# Side-chain replacements in a minibinder against a protein adenylyltransferase

The target was a protein adenylyltransferase from Euryarchaeota.

Target sequence: MKEYQSIKSQVLALLERELPVLRERYGIKTIGIFGSVSRGEDTPESDLDIIYSFRPEMDTYDNLLDLGDFLEDLFQRKVDLVPEEWMSERFRASVMTEAIFCARERGTA

Starting binder sequence: SKEMIKIEIERVKKAFPIIVRFQNFVLRQIIALQALVKALKESGAPKEEYDSAVRDLNDLYGIFQQLRDMYADLERMLAEAKAAYAQ

Computed backbone of the complex, before any changes:
């Protein structure tokens, strides 16, 4: 009999796989998970907490709606999108202790 | 065209729940930080610690006001689109 398993690894793998689409079509600059899924403590009822930023020219209502639809379809689960800029510094520091961001190219100018 | 305006109306309507979720996220931070500021004051915490918490709280109030302004923008957009559709 199989118990519920955290979706953490699956979510990270899917985000990594879709990262080119997220960057090119949706203008994602950074994207990661935090909250219960990032800690492996999620339940079937848990929302997926995603922290993100857009390139400035892509920061529109339409793009946010399209991104939300894409991610909810991808994960088949409700997604709570949280932009990086809508946090106090204190809360940002807390989130960053547990946040897991998709791989980024290092050393790119 | 009237079809394009209707599409715009429906997309604006979909943005409201997203902005409300952002407002609730910021509100939860405000509530937690208000409690922290109160606790620091009541405990006689160092001035620097208290001032830092108050600064963070004030930043959150500013962010929350931005989200209220965005909600008002959506209301304006919706009203204008509905008026255009009725023409």
């Amino acid at each position: 009999m199989k118990e519920y398993q955290s979706i953490k690894s699956q979510v990270l793998a899917l985000l990594e796989r879709e990262l080119p689409v997220l960057r090119e079509r949706y203008g994602i600059k950074t994207i990661g998970i935090f909250g219960s899924v990032s800690r492996g403590e999620d339940t079937p009822e848990s929302d997926l907490d995603i922290i993100y930023s857009f390139r400035p020219e892509m920061d529109t209502y339409d793009n946010l709606l399209d991104l939300g639809d894409f991610l909810e379809d991808l994960f088949q689960r409700k997604v709570d999108l949280v932009p990086e800029e809508w946090m106090s510094e204190r809360f940002r520091a807390s989130v960053m202790t547990e946040a897991i961001f998709c791989a980024r190219e290092r050393g790119t100018a | 065209s009237k079809e394009m305006i209707k599409i715009e109306i429906e997309r604006v309507k979909k943005a409201f729940p997203i902005i409300v979720r952002f407002q609730n996220f910021v509100l939860r931070q405000i509530i937690a930080l208000q409690a922290l500021v109160k606790a620091l004051k009541e405990s006689g915490a160092p001035k620097e610690e208290y001032d830092s918490a108050v600064r963070d709280l004030n930043d959150l109030y500013g962010i929350f006001q931005q989200l209220r302004d965005m909600y008002a923008d959506l209301e304006r957009m919706l009203a204008e689109a509905k008026a255009a559709y009725a023409q």

All structures and effects on binding described here were computed, and none was tested by experiment.

## I63K

In the starting design, I63 on the binder's second helix lay against target W86. For the I63K variant, the predicted strength of binding grew greatly.

The lysine kept the W86 contact and added a hydrogen bond to the backbone of target E85. It probably suited the site because its hydrocarbon stem could cover the ring while its amine reached a carbonyl. This variant became the template, the design on which further replacements were made.

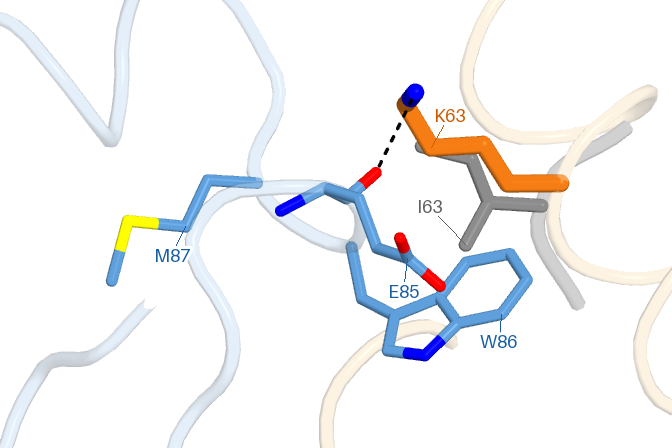
I63K beside target E85, W86 and M87, with the old side chain in gray, the new one in orange and target residues in blue. Here and below, any dashes link polar atoms that lie close in one sampled model; only those that persist from model to model count as bonds in the text.

## E49R

Binder E49, on the second helix, only grazed target R90. Given E49R, modeled binding stayed about level.

The arginine found no lasting partner, which suggests the position was too peripheral for a charge reversal to matter. The template kept E49.

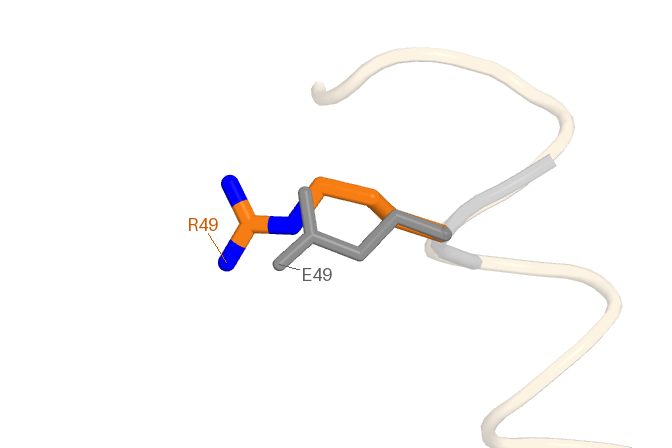
E49R, with no target residue near enough to be drawn.

## Q66M

Q66, on the binder's second helix, rested on target W86. The Q66M change seemed to do little to predicted binding.

Methionine touched the same ring and nothing new, so a more hydrophobic side chain apparently offered no advantage. It was not carried forward.

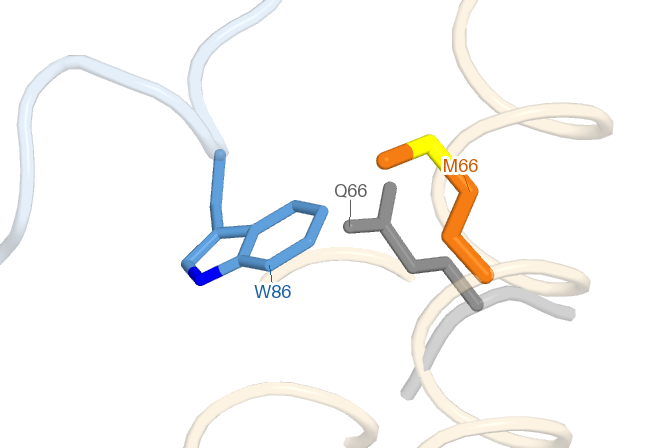
Q66M beside target W86.

## K63E

The template's K63 covered target W86 and hydrogen-bonded to the E85 backbone. For the K63E variant, the interface was predicted to bind far worse.

The glutamate could not be placed reliably, leaving its contacts unknown. A carboxylate cannot donate the lysine's hydrogen bond and may have been repelled by target E85. K63 stayed.

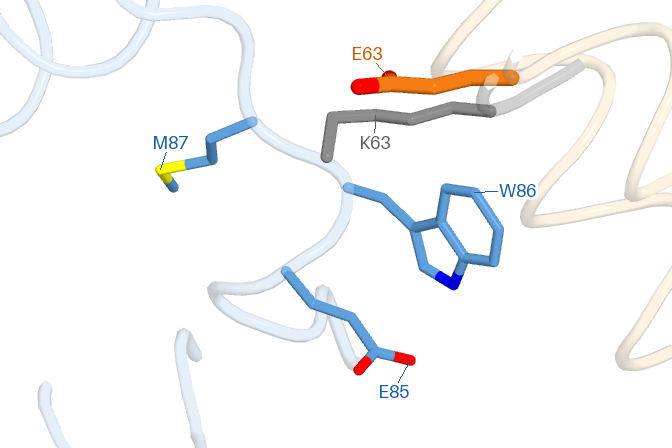
K63E with target E85, W86 and M87.

## Q29W

Q29, on the binder's first helix, hydrogen-bonded to the backbone of target W86 and S88 and to the S88 side chain, while touching F91. The Q29W variant's computed grip on the target was much looser than before.

Tryptophan reached target F91 and V95 but made none of those bonds. Binder L60 gained contact with F91, while binder F25 lost both M87 and F91. The bulky ring likely sacrificed polar anchoring and disturbed neighboring packing, and it was set aside.

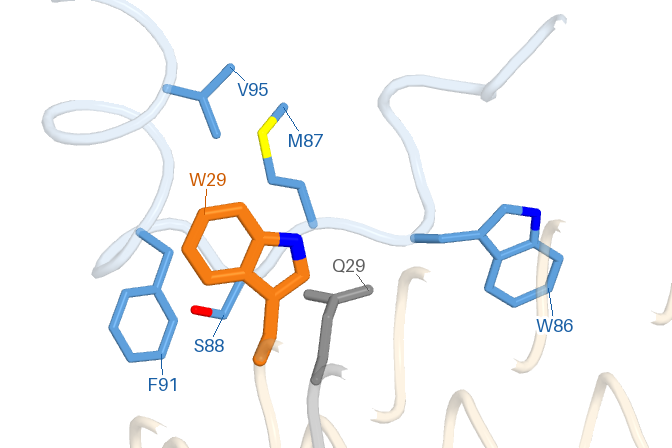
Q29W among target W86, M87, S88, F91 and V95.

## A15L

The binder's small A15, on the first helix, touched target Y61. For the A15L variant, the expected strength of binding grew.

Leucine spanned target Y61 and L65, although binder I18 gave up its own contact with L65. The larger side chain probably filled this hydrophobic patch on the target helix more fully. A15L joined I63K in the template.

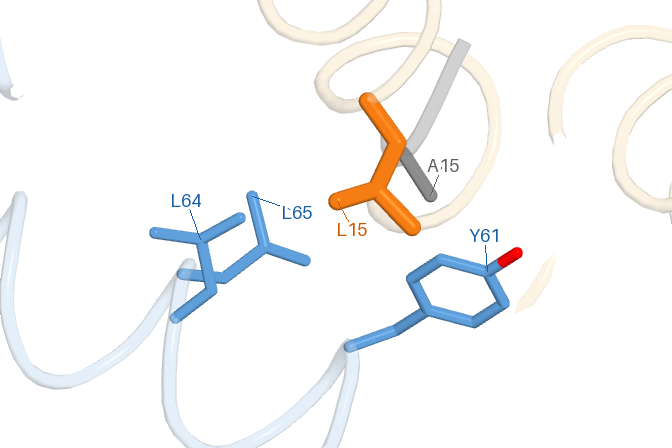
A15L near target Y61, L64 and L65.

## F22M

F22, on the binder's first helix, nestled among target L64, P83 and W86. Given F22M, predicted binding dropped.

Methionine met the same residues, and binder K14 gained a salt bridge to target D69, so the contacts alone did not explain the loss. A flat, rigid ring may fit against proline and tryptophan better than a flexible chain does. F22 was retained.

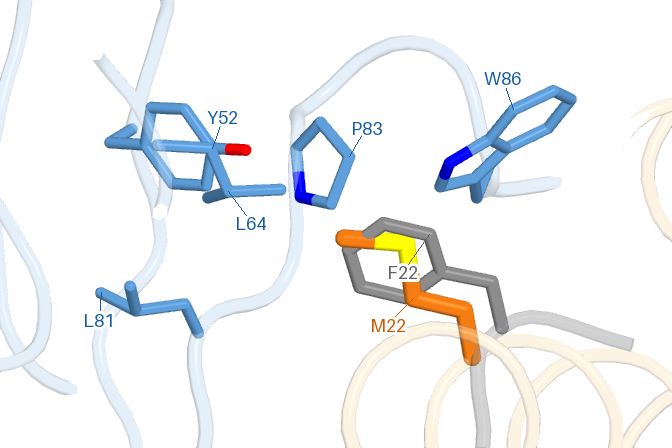
F22M among target Y52, L64, L81, P83 and W86.

## K14R+Q66K

Binder K14, on the first helix, only brushed target L65 and D69, while binder Q66 lay on W86. The K14R+Q66K change seemed to help in the model.

R14 settled against L65 and formed a salt bridge with D69, and K66 kept the W86 contact while pairing with target E85. Both offered positive charge to an acidic surface, a plausible source of the gain, but neither was tested alone. Both entered the template.

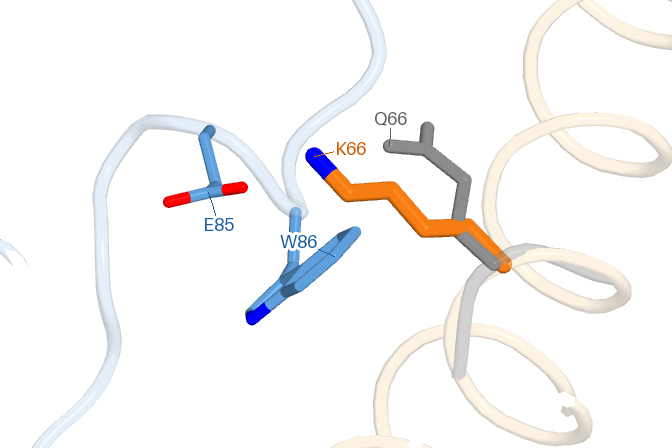
Q66K, from the K14R+Q66K variant, beside target E85 and W86.

## F25L

F25, on the binder's first helix, contacted target V82, W86, M87 and F91. For the F25L variant, the interface was predicted to bind about as before.

Leucine held only W86 and F91, suggesting that hydrophobic contact with these aromatics was enough here. The template kept F25.

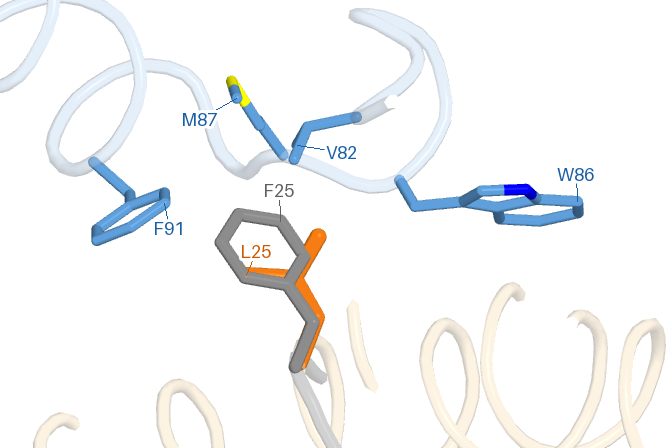
F25L facing target V82, W86, M87 and F91.

## D73W

Binder D73, on the second helix, made marginal contact with target Y61. The D73W variant's modeled grip was looser than before.

Tryptophan lay against Y61, but binder M77 no longer did. The new ring may have displaced a better-fitting partner, and it was not adopted.

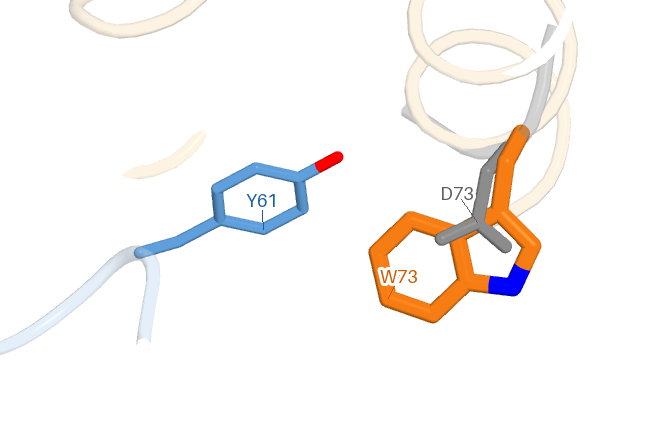
D73W next to target Y61.

## F22H

The template's F22 made nonpolar contacts with target L64, P83 and W86. For the F22H variant, the computed strength of binding shrank.

Histidine stayed against P83 and W86 and hydrogen-bonded to W86 and the backbone of target L81, but it lost L64. The new bonds probably did not repay the lost packing and the cost of taking a polar ring out of water. F22 remained.

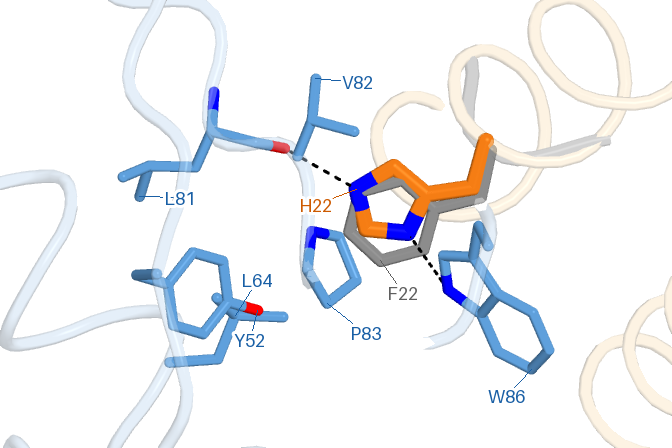
F22H among target Y52, L64, L81, V82, P83 and W86.

## Q29S

Binder Q29 supplied hydrogen bonds to target W86 and S88 and leaned on F91. Given Q29S, binding was predicted to drop.

Serine made no consistent contact and, though polar, was presumably too short to reach the target loop. Binder K63 gained a hydrogen bond to the backbone of target M87, while binder K66 lost its salt bridge to E85. The template was unchanged.

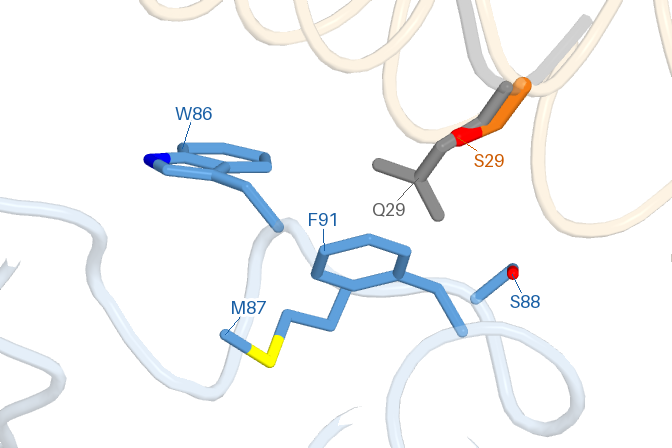
Q29S opposite target W86, M87, S88 and F91.

## F25L+L74N

Binder F25 touched target V82, W86, M87 and F91, and L74 on the binder's second helix sat against target Y61. The F25L+L74N change seemed to hurt predicted binding.

L25 again held W86 and F91, whereas N74 lost touch with the target. Binder Q29 picked up target M87, and binder K66 lost its E85 salt bridge. Since F25L alone had been neutral on this template, the loss of hydrophobic cover for Y61 through L74N was the likelier cause. Neither replacement was kept.

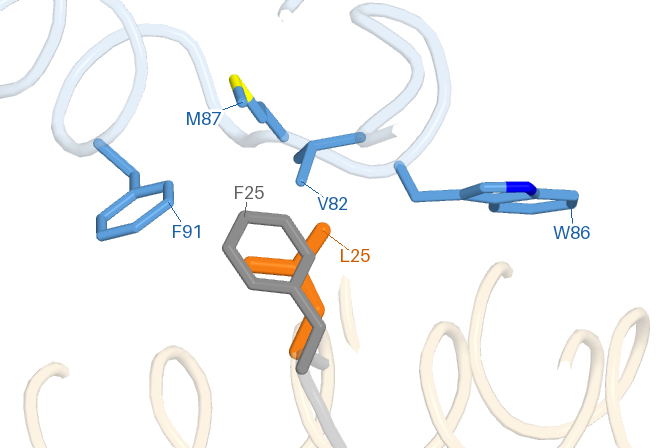
F25L, from the F25L+L74N variant, with target V82, W86, M87 and F91.

## L36V

L36, on the binder's first helix, lay along target R90. For the L36V variant, the modeled interface bound much the same.

The shorter valine no longer held R90, and binder S52 lost its hydrogen bond to that arginine. These contacts apparently contributed little. L36 stayed in the template.

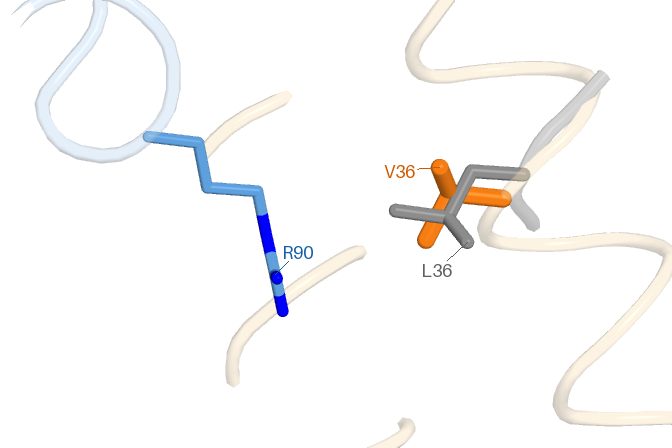
L36V near target R90.

## Q29V

The amide of binder Q29 bonded to the target loop at W86 and S88, and the side chain also met F91. The Q29V variant's predicted grip was far looser than before.

Valine kept only the F91 contact. Binder F25 and V26 both came away from target W86, and binder K66 lost its salt bridge to E85. As with tryptophan, hydrophobic contact seemed unable to stand in for the hydrogen bonds. Q29 was retained.

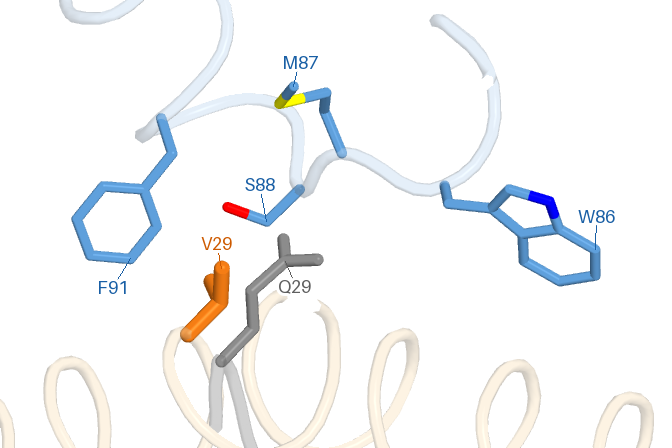
Q29V with target W86, M87, S88 and F91.

## F22H+L33Q

On the binder's first helix, F22 sat among target L64, P83 and W86, while L33 scarcely reached target R90. For the F22H+L33Q variant, the expected strength of binding shrank sharply.

H22 again traded L64 for hydrogen bonds to W86 and the L81 backbone. Q33 remained at the fringe of R90, but binder S52 and D56 lost their hydrogen bond and salt bridge, respectively, to that residue. The decline exceeded that of F22H alone, so L33Q probably added harm in this pairing, perhaps by unsettling R90. Neither was adopted.

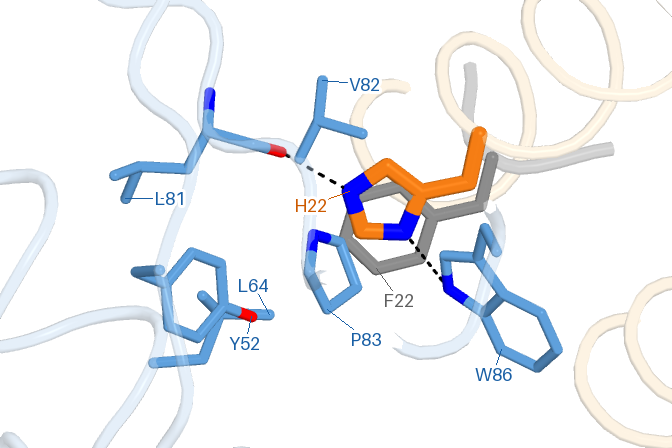
F22H, from the F22H+L33Q variant, among target Y52, L64, L81, V82, P83 and W86.

## K63I

Binder K63 still touched target W86 and bonded to the E85 backbone. Given K63I, which restored the starting residue, computed binding dropped.

Isoleucine kept the W86 contact without the hydrogen bond. Binder V26 and K66 lost contact with W86, while binder D56 gained one with target S88. This supported the inference that position 63 benefited from lysine's charged tip as well as its stem. The template kept K63.

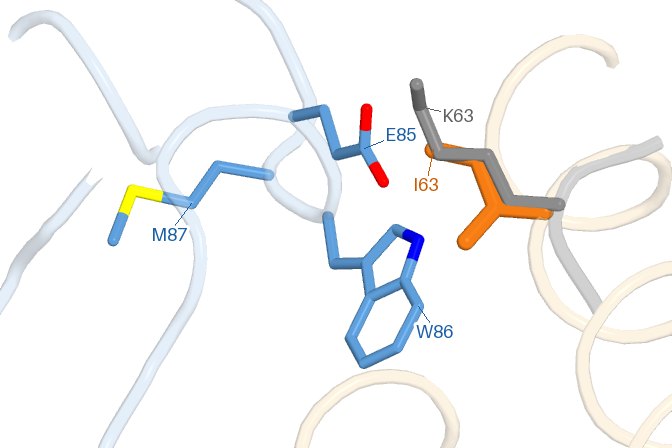
K63I beside target E85, W86 and M87.

## The final design: K14R+A15L+I63K+Q66K

The best design carried these four replacements. Its interface was modeled with confidence, and it was predicted to bind far better than the start.

Final binder sequence: SKEMIKIEIERVKRLFPIIVRFQNFVLRQIIALQALVKALKESGAPKEEYDSAVRDLNDLYGKFQKLRDMYADLERMLAEAKAAYAQ

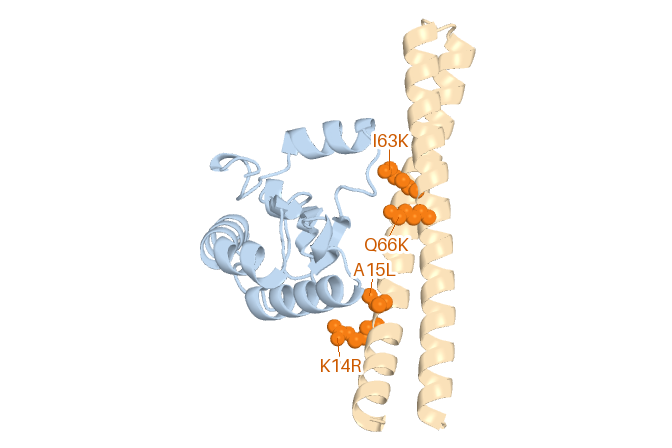
The final complex, with the target in pale blue, the binder in pale orange and the side chains of K14R+A15L+I63K+Q66K as orange spheres.

## What this target wants from a binder

The predictions favored a binder that surrounded target W86 and hydrogen-bonded to the backbone of its loop, from E85 to S88. The largest effects of single replacements came at binder position 29, which preferred glutamine, and position 63, which preferred lysine. Nearby, position 22 did best with phenylalanine, while position 25 accepted phenylalanine or leucine.

On the target helix, Y61 and L65 favored hydrophobic partners: leucine at binder position 15 and probably L74 and M77. Positive residues at binder positions 14 and 66, facing target D69 and E85, helped as a pair. Binder R11 also formed salt bridges with target D62 and D66, as did binder R21 with D80, though neither was varied. Near target R90, the binder tolerated E49R and L36V, but L33Q looked risky.

The models argued against an acid or isoleucine at binder position 63, short or hydrophobic residues at 29, methionine or histidine at 22, tryptophan at 73 and probably asparagine at 74. A new contact did not ensure better predicted binding, especially when it cost existing packing or hydrogen bonds to the loop.